Designing a minibinder for a trimethylamine corrinoid protein

The target is the B12-binding N-terminal domain of the trimethylamine corrinoid protein from Methanosarcina barkeri.

Target sequence: MANKEEIIAKAKEAITDFDDELAEEVANEALAAGIDPVELIEKGFTAGMEEVGEKFGQGELFLPHVLAAAEAMNSGIKVITPEMEKRKSQTK

Starting binder sequence: SELRKKLIKVFKEIMENLAKALEKDPEKGEKAKKIIDEAEKAMEGADDPEEIVQTFVRYFRELLKIVAQ

Predicted complex (target, then binder):
Amino acid sequence: MANKEEIIAKAKEAITDFDDELAEEVANEALAAGIDPVELIEKGFTAGMEEVGEKFGQGELFLPHVLAAAEAMNSGIKVITPEMEKRKSQTK
Amino acid sequence: SELRKKLIKVFKEIMENLAKALEKDPEKGEKAKKIIDEAEKAMEGADDPEEIVQTFVRYFRELLKIVAQ
């Protein structure tokens, strides 16, 4: 079983590698492992998108790559958000 | 230009999907709608596509802070 740092690194990799299937897979893995969804999104998906943006500005990536990264991020967010809403509703 | 418009659309969809976590919180939901509207206008106003990505990341982090409260 992967630890939190490994799962977050895979979330970032899913974005930098434009891998929407990995993004969904790692999102499910993180939820099953009890990882804070906000931390996963910030340190994984958002950090990955920031890196994609930096590489794009340096000429290392092109607009189709940026779009593919955004689509992968969207795929991961769609998995996570229902659980985030559920958790916010369960307290109190 | 077509790819640019598609990118802004996907970025907006990402923010809208995250905002669904606030579906049962009208006050935070309204704050989220304002953030998304401002982000879309800022991305549409950007002169180059690198600025679009930077703008998205900035507004998305603001939205994430609302969700985290």

All structures and binding outcomes here are computed predictions, with no experiment behind them.

Step 1. How would you characterise the impact of the binder replacements K20T+A21N on the bound state?

Prediction: The bound state is destabilised relative to the starting design. In the binder's first helix, A21 rests against target M84, whereas N21 hydrogen-bonds to the backbone of target E85. Position 20 only grazes the target either way, and binder K24, L64 and Q69 all lose contacts. Trading a small nonpolar contact for a polar one may disturb the fit.

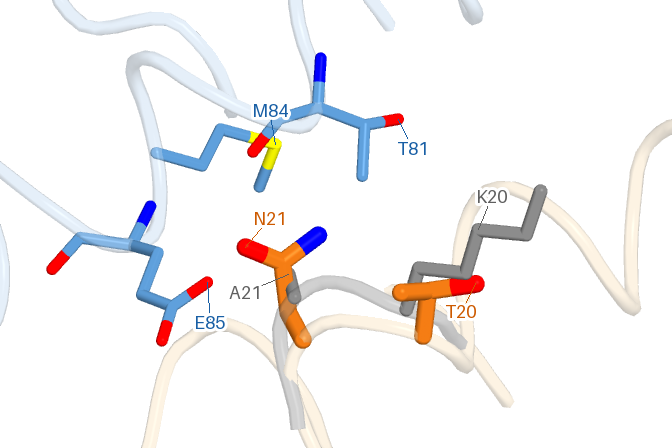
A21N and K20T beside target T81, M84 and E85, with old side chains gray, new ones orange and target residues blue. Throughout, dashed lines are the polar contacts of just the one model drawn; only those that persist from model to model count as bonds in the text.

Step 2. How does binding shift, if at all, with V10I+E13A?

Prediction: It shifts downward. Binder I10 keeps valine's contacts with target A70 and E71 but exchanges L67 for N74. Binder position 13, also in the first helix, only skims target N74 before and after. These small differences do not explain the decline.

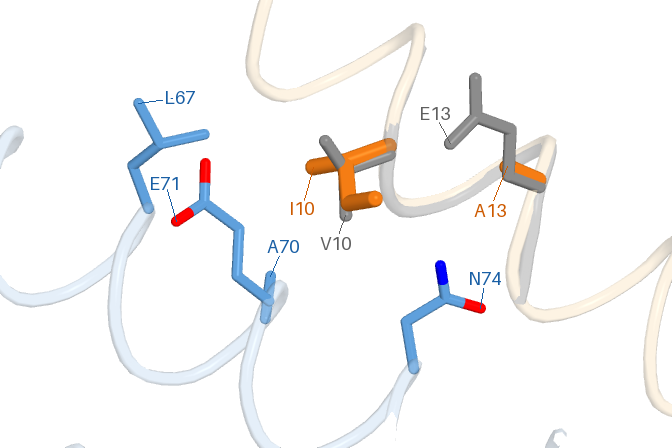
V10I and E13A with target L67, A70, E71 and N74.

Step 3. Is the K6V+I14Q variant a stronger binder?

Prediction: No, it is expected to be far weaker. Binder I14 nestles among target A70, M73 and N74. Glutamine hydrogen-bonds to the A70 backbone but gives up M73, plausibly a poor trade at a largely nonpolar site. The shorter binder V6 scarcely reaches target L67, and binder L7 loses target V66 and L67. Either replacement could be loosening the first helix.

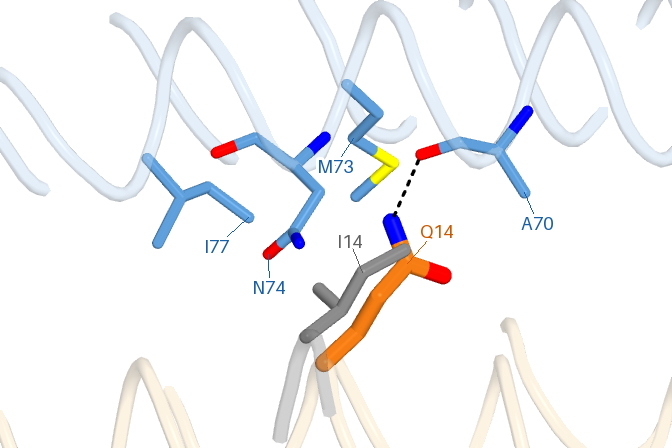
I14Q among target A70, M73, N74 and I77.

Step 4. How would you rate A21W+L64I as a modification to binding?

Prediction: Very harmful, most likely. Binder W21 extends beyond target M84 to P37, I41, I80 and T81, with a hydrogen bond to T81. However, binder L18 loses target M84, and in the third helix I64 keeps target E42 but loses V38 and I41. The large ring may displace its neighbours, or isoleucine may lack leucine's reach. Extra contacts at one position need not improve the whole interface.

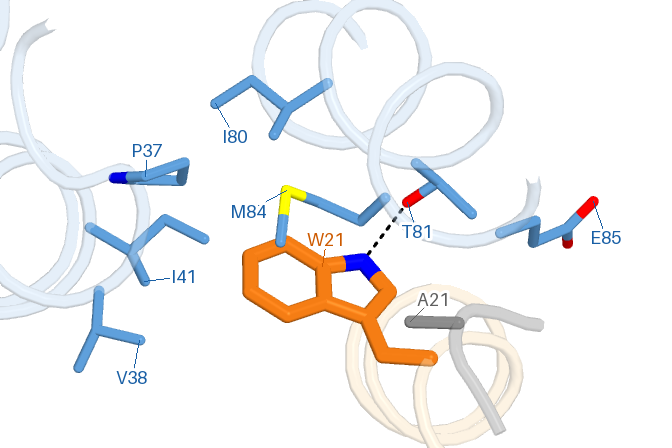
A21W with target P37, V38, I41, I80, T81, M84 and E85.

Step 5. What impact does V10I+K24G have on the bound state?

Prediction: The bound state is essentially unaltered, and the starting design stays. Glycine removes the salt bridge from binder loop residue K24 to target E85, while binder I10 again trades target L67 for N74. Binder E13 gains a hydrogen bond to target N74 and a salt bridge to K78, which may compensate. This hints that E13A is the costlier replacement in step 2, without isolating it.

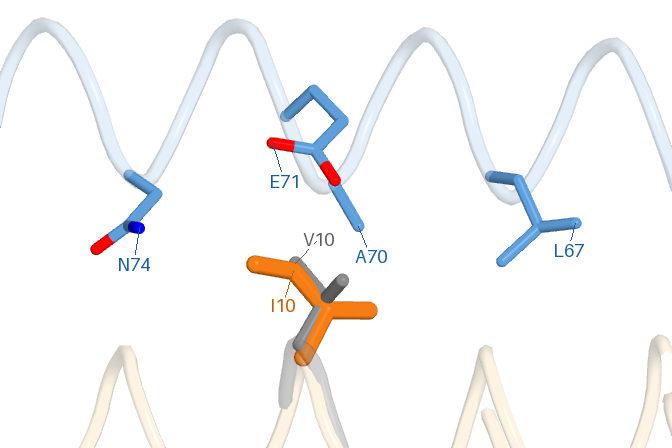
V10I beside target L67, A70, E71 and N74.

Step 6. Can you tell how binding shifts, if at all, with K24D+E30G?

Prediction: It shifts downward. Binder D24 loses the salt bridge to target E85, and binder V67 loses target M84 and K88. Position 30, in the binder's second helix, has no lasting target contact with either residue. Since step 5 tolerates losing the same bridge, likelier causes are a negative charge near target E85 or a glycine that weakens the helix.

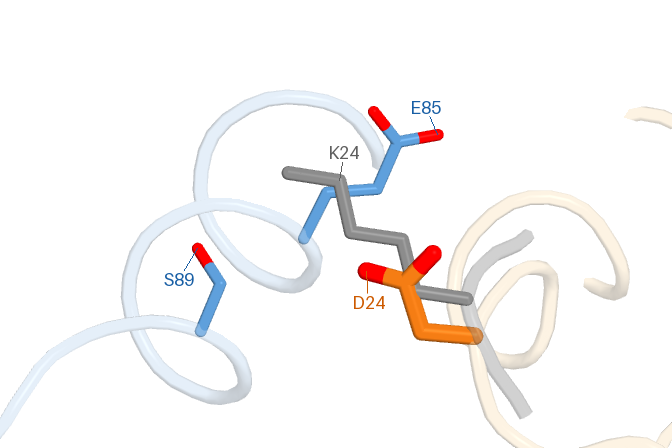
K24D with target E85 and S89.

Step 7. Does L7W+V57I make a stronger binder?

Prediction: No, the modelled binding is much weaker. Binder W7 retains leucine's contacts with target V66 and L67 and adds F56 and L63, but binder L3, K6 and L18 each lose contact. In the third helix, binder I57 keeps target M49 and drops E50. Tryptophan may be too bulky to let the first helix settle, though V57I could share the blame.

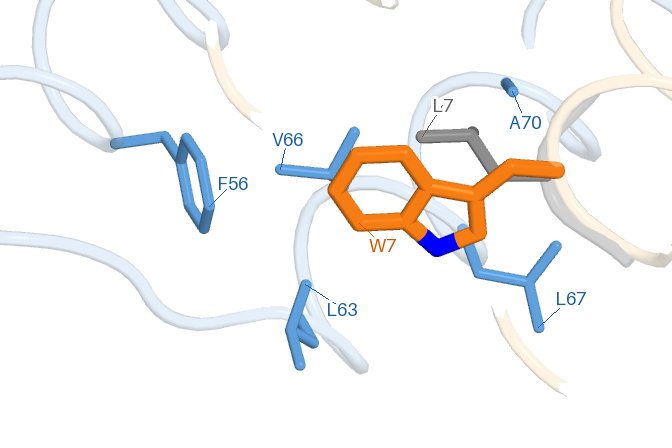
L7W among target F56, L63, V66, L67 and A70.

Step 8. How does F56V+R61Q rate as a change to binding?

Prediction: Strongly harmful, most likely. Binder F56 lies against target M49 and M73, which the smaller valine cannot steadily reach. Binder R61 forms salt bridges with target E42 and E50 and leans on T46, while glutamine offers only a hydrogen bond to E50. The third helix loses hydrophobic packing and charge pairing together, so their costs cannot be separated.

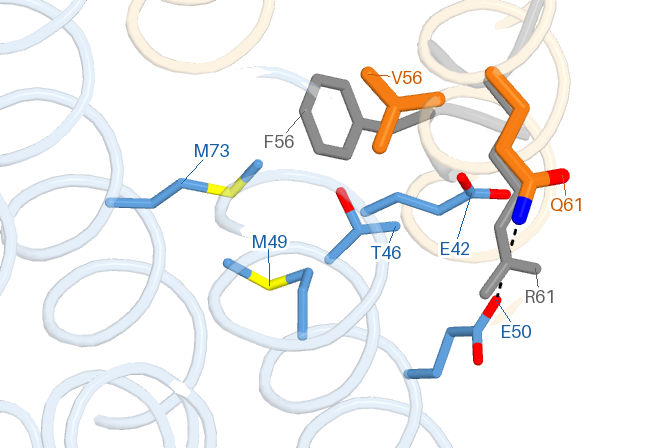
F56V and R61Q with target E42, T46, M49, E50 and M73.

Step 9. How would you describe the effect of N17H+K24Y on the bound state?

Prediction: The bound state is destabilised. Binder H17 keeps the backbone hydrogen bond with target T81 but swaps asparagine's hydrogen bond to N74 for contact with K78. Binder Y24 lies along target K88, and the salt bridge to E85 disappears. Binder V10 and I14 also slip off target L67 and A70 respectively, suggesting a less favourable seat for the first helix.

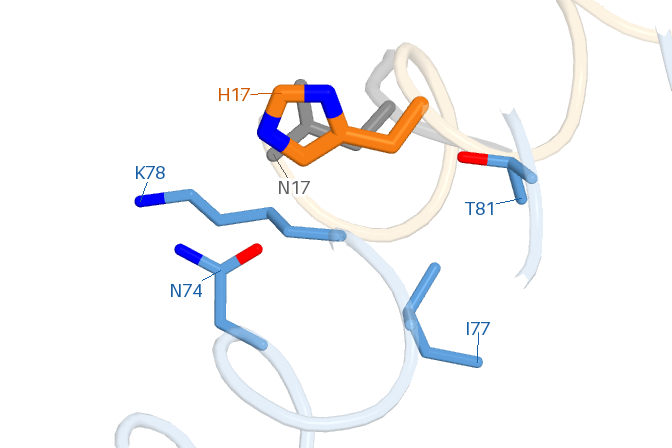
N17H beside target N74, I77, K78 and T81.

Step 10. Which way, if any, does binding shift with K6L+A21E?

Prediction: It shifts sharply downward. Binder L6 meets target L67 just as lysine does. Binder E21 keeps target M84 and gains a salt bridge to K88, but sits near the like-charged E85. Binder V10, I14 and L18 all lose nonpolar contacts. Repulsion and the cost of placing a charge against methionine may outweigh the new bridge, although K6L is not ruled out.

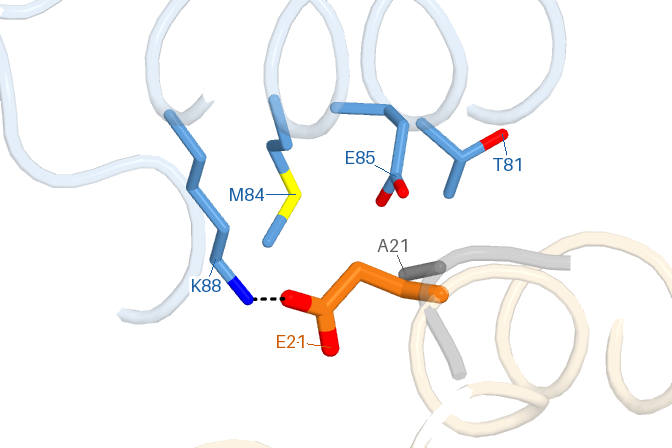
A21E with target T81, M84, E85 and K88.

Step 11. Is the F11L+E23R variant a stronger binder?

Prediction: Yes, it is computed to be slightly stronger, and it becomes the best design so far. In the binder's loop, E23 has no stable partner, whereas R23 reaches target E85 as binder K24 lets go. Binder L11 only brushes target M49 and A70, where phenylalanine sits firmly. A positive charge near target E85 may offset that lighter packing.

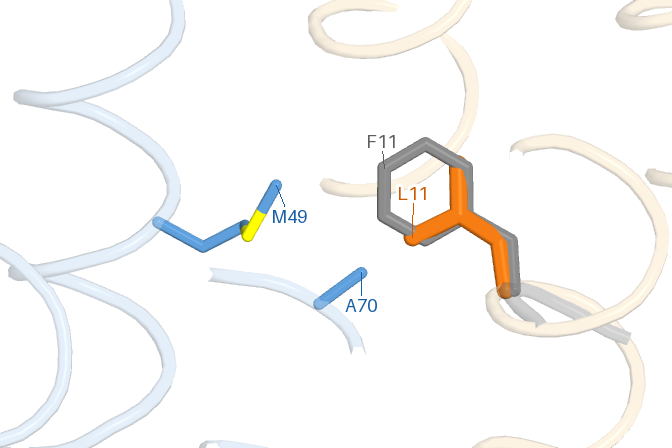
F11L beside target M49 and A70.

Step 12. How would you rate adding V10N+N17E to the best design so far?

Prediction: Beneficial, most likely, and both replacements carry forward. Binder E17 gives up the hydrogen bond to target N74 but lies along I77 and K78, keeping the backbone bond with T81. Glutamate may suit the nearby lysine, though no salt bridge appears. Binder N10 makes only glancing contact with target L67, A70 and E71, so valine's close packing there seems dispensable.

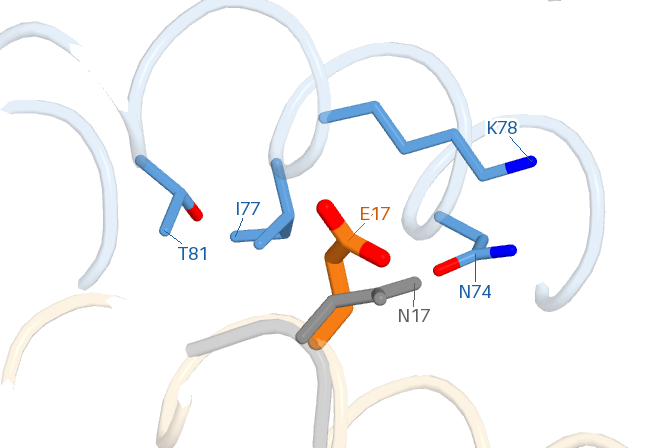
N17E with target N74, I77, K78 and T81.

Step 13. How would you characterise the impact of L3G+R4L on the bound state?

Prediction: The bound state is stabilised, making this the best design so far. At the start of the binder's first helix, L3 rests on target L63, while G3 merely skims L63 and L67. Binder position 4 hardly meets target L63 as either arginine or leucine. With no new packing, the contacts leave the gain unexplained.

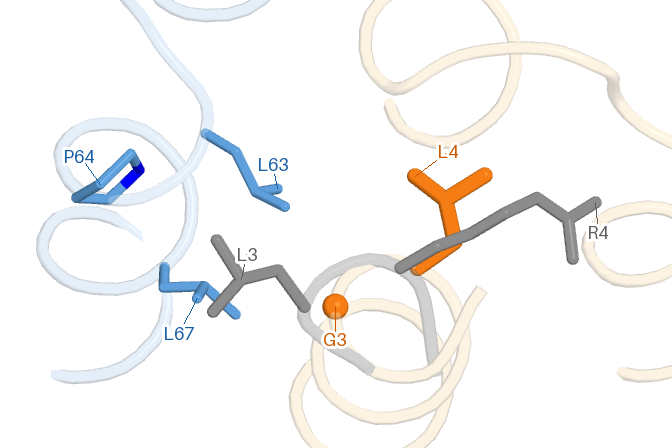
L3G and R4L near target L63, P64 and L67.

Step 14. How does binding shift, if at all, with N10I+E17N?

Prediction: It shifts downward. Binder I10 presses against target A70 and E71, which asparagine only grazes, and binder L7 loses target L63. Binder N17 recovers the hydrogen bond to target N74 but leaves I77 and K78. A larger branched residue at position 10 may nudge the helix, or the glutamate may be missed.

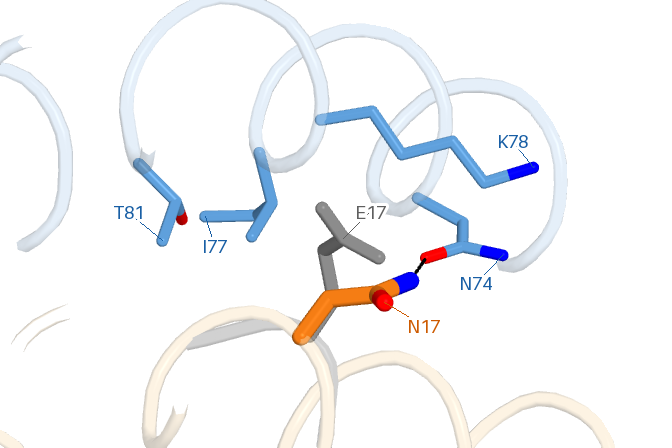
E17N beside target N74, I77, K78 and T81.

Step 15. Does K24S+V53I give a stronger binder?

Prediction: No, it is expected to bind about as well, and it is not kept. In the third helix, binder I53 retains target M49 and G53 and adds V66. Binder position 24 stays at the fringe, near target S89. The nonpolar patch appears to have room for an extra carbon without clearly rewarding it.

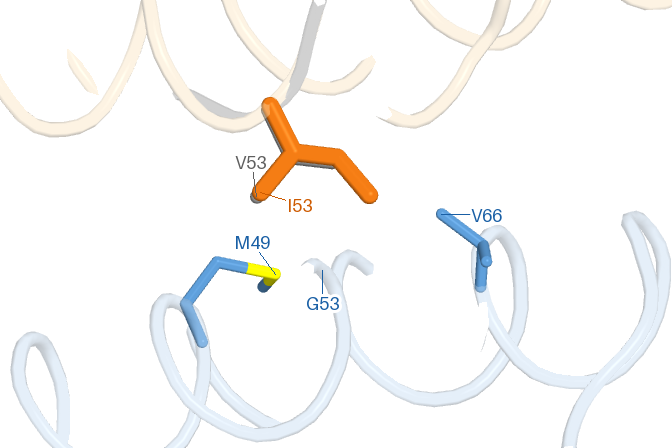
V53I with target M49, G53 and V66.

Step 16. How does K24Y+E50S rate as a modification to binding?

Prediction: Neutral, most likely, so the best design so far stands. Binder Y24 settles against target K88 and S89, where lysine has only faint contacts, but binder L18 and L22 lose theirs. Binder S50 has less contact with target G57 than glutamate does. Gains and losses may cancel, or these edge positions may matter little.

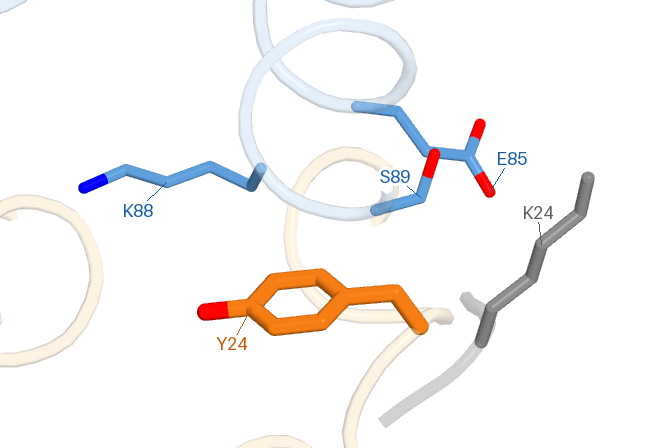
K24Y near target E85, K88 and S89.

Step 17. What does E17N+R23K do to the bound state?

Prediction: The bound state is about the same, and neither replacement is kept. Binder N17 loses target I77 but hydrogen-bonds to N74 and this time retains K78. Binder K23 still meets target E85, without arginine's salt bridge. Because E17N is tolerated here, N10I looks the likelier cause of the decline in step 14.

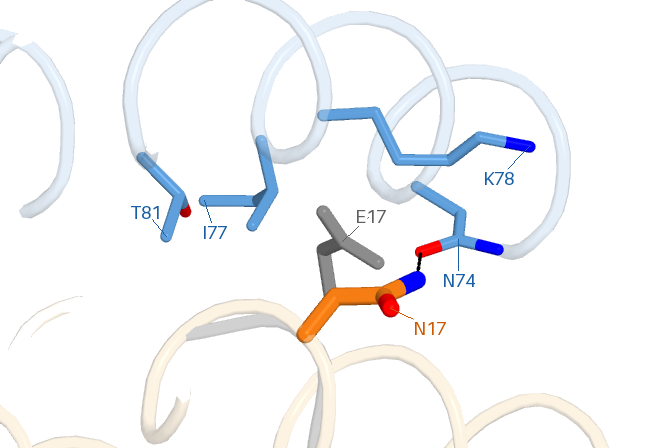
E17N with target N74, I77, K78 and T81.

Step 18. Can you tell how binding shifts, if at all, with L7F+E17D?

Prediction: It shifts far downward. Binder F7 keeps target V66 and L67 but loses L63, and binder K6, P49 and F60 also shed contacts. Binder D17 trades target I77 for a hydrogen bond to N74, much as the tolerated asparagine does. Together with step 7, this suggests that an aromatic ring fits poorly at position 7, though neither step tests it alone.

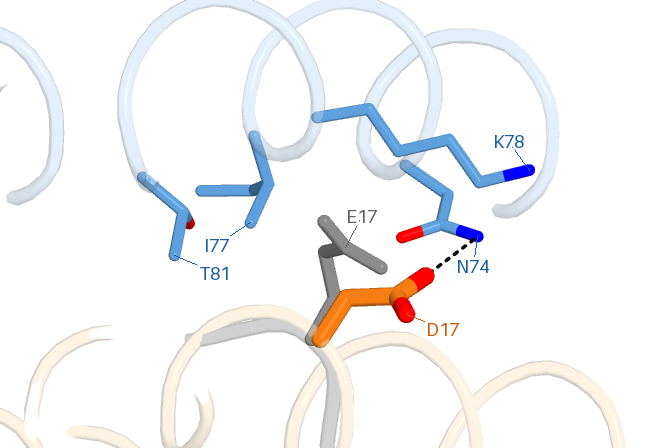
E17D beside target N74, I77, K78 and T81.

Step 19. Is the R61E+V67Y variant a stronger binder?

Prediction: No, its modelled binding is about equal, and it is not kept. Binder E61 turns a salt bridge with target E50 into a meeting of like charges. Near the end of the third helix, binder Y67 keeps valine's contacts, adds packing against target V38 and K88, and hydrogen-bonds to the M84 backbone. The tyrosine may be making up for the charge reversal.

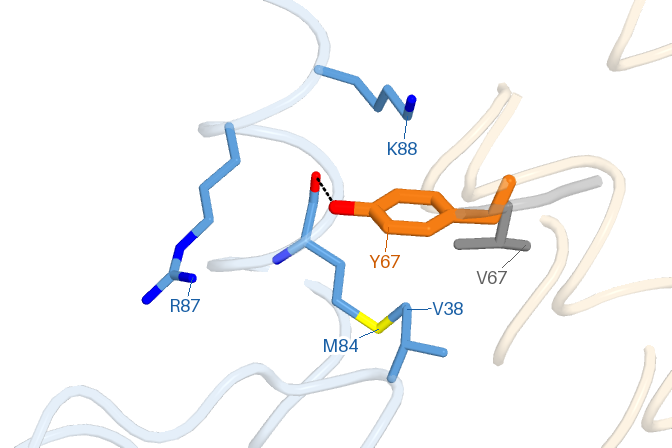
V67Y among target V38, M84, R87 and K88.

The best design overall comes from step 13 and carries L3G+R4L+V10N+F11L+N17E+E23R. It is predicted to bind far better than the starting design, with a confidently modelled interface.

Final binder sequence: SEGLKKLIKNLKEIMEELAKALRKDPEKGEKAKKIIDEAEKAMEGADDPEEIVQTFVRYFRELLKIVAQ

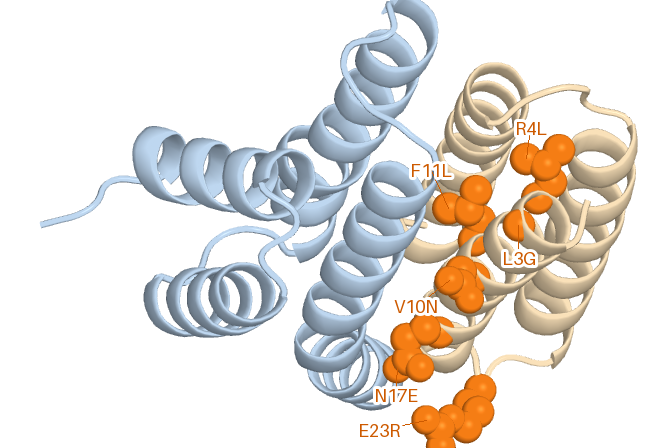
The whole final complex, with the target pale blue, the binder pale orange and side chains that differ from the start as orange spheres.

The predictions favour a hydrophobic face built from the binder's first and third helices, although paired replacements make each single-position preference an inference. The first helix wants moderate or small aliphatic side chains: L7 against target L63, V66 and L67, I14 against target A70, M73 and N74, and L18 and A21 against target M84. The third supplies aromatic F56 and F60 around target M73, valine or isoleucine at 53 beside target M49, and L64 against target V38 and I41.

Around that core, the predictions favour binder glutamate or asparagine at 17 near target K78, a positive residue at 23 near target E85, and light contact at binder positions 3, 10 and 11. Binder R61 pairs with target E50, though its reversal is tolerated alongside V67Y. The binder changes to avoid are those found in variants predicted to bind worse: aromatics at 7, glutamine at 14, larger or polar residues at 21, a small residue at 56 and isoleucine at 64.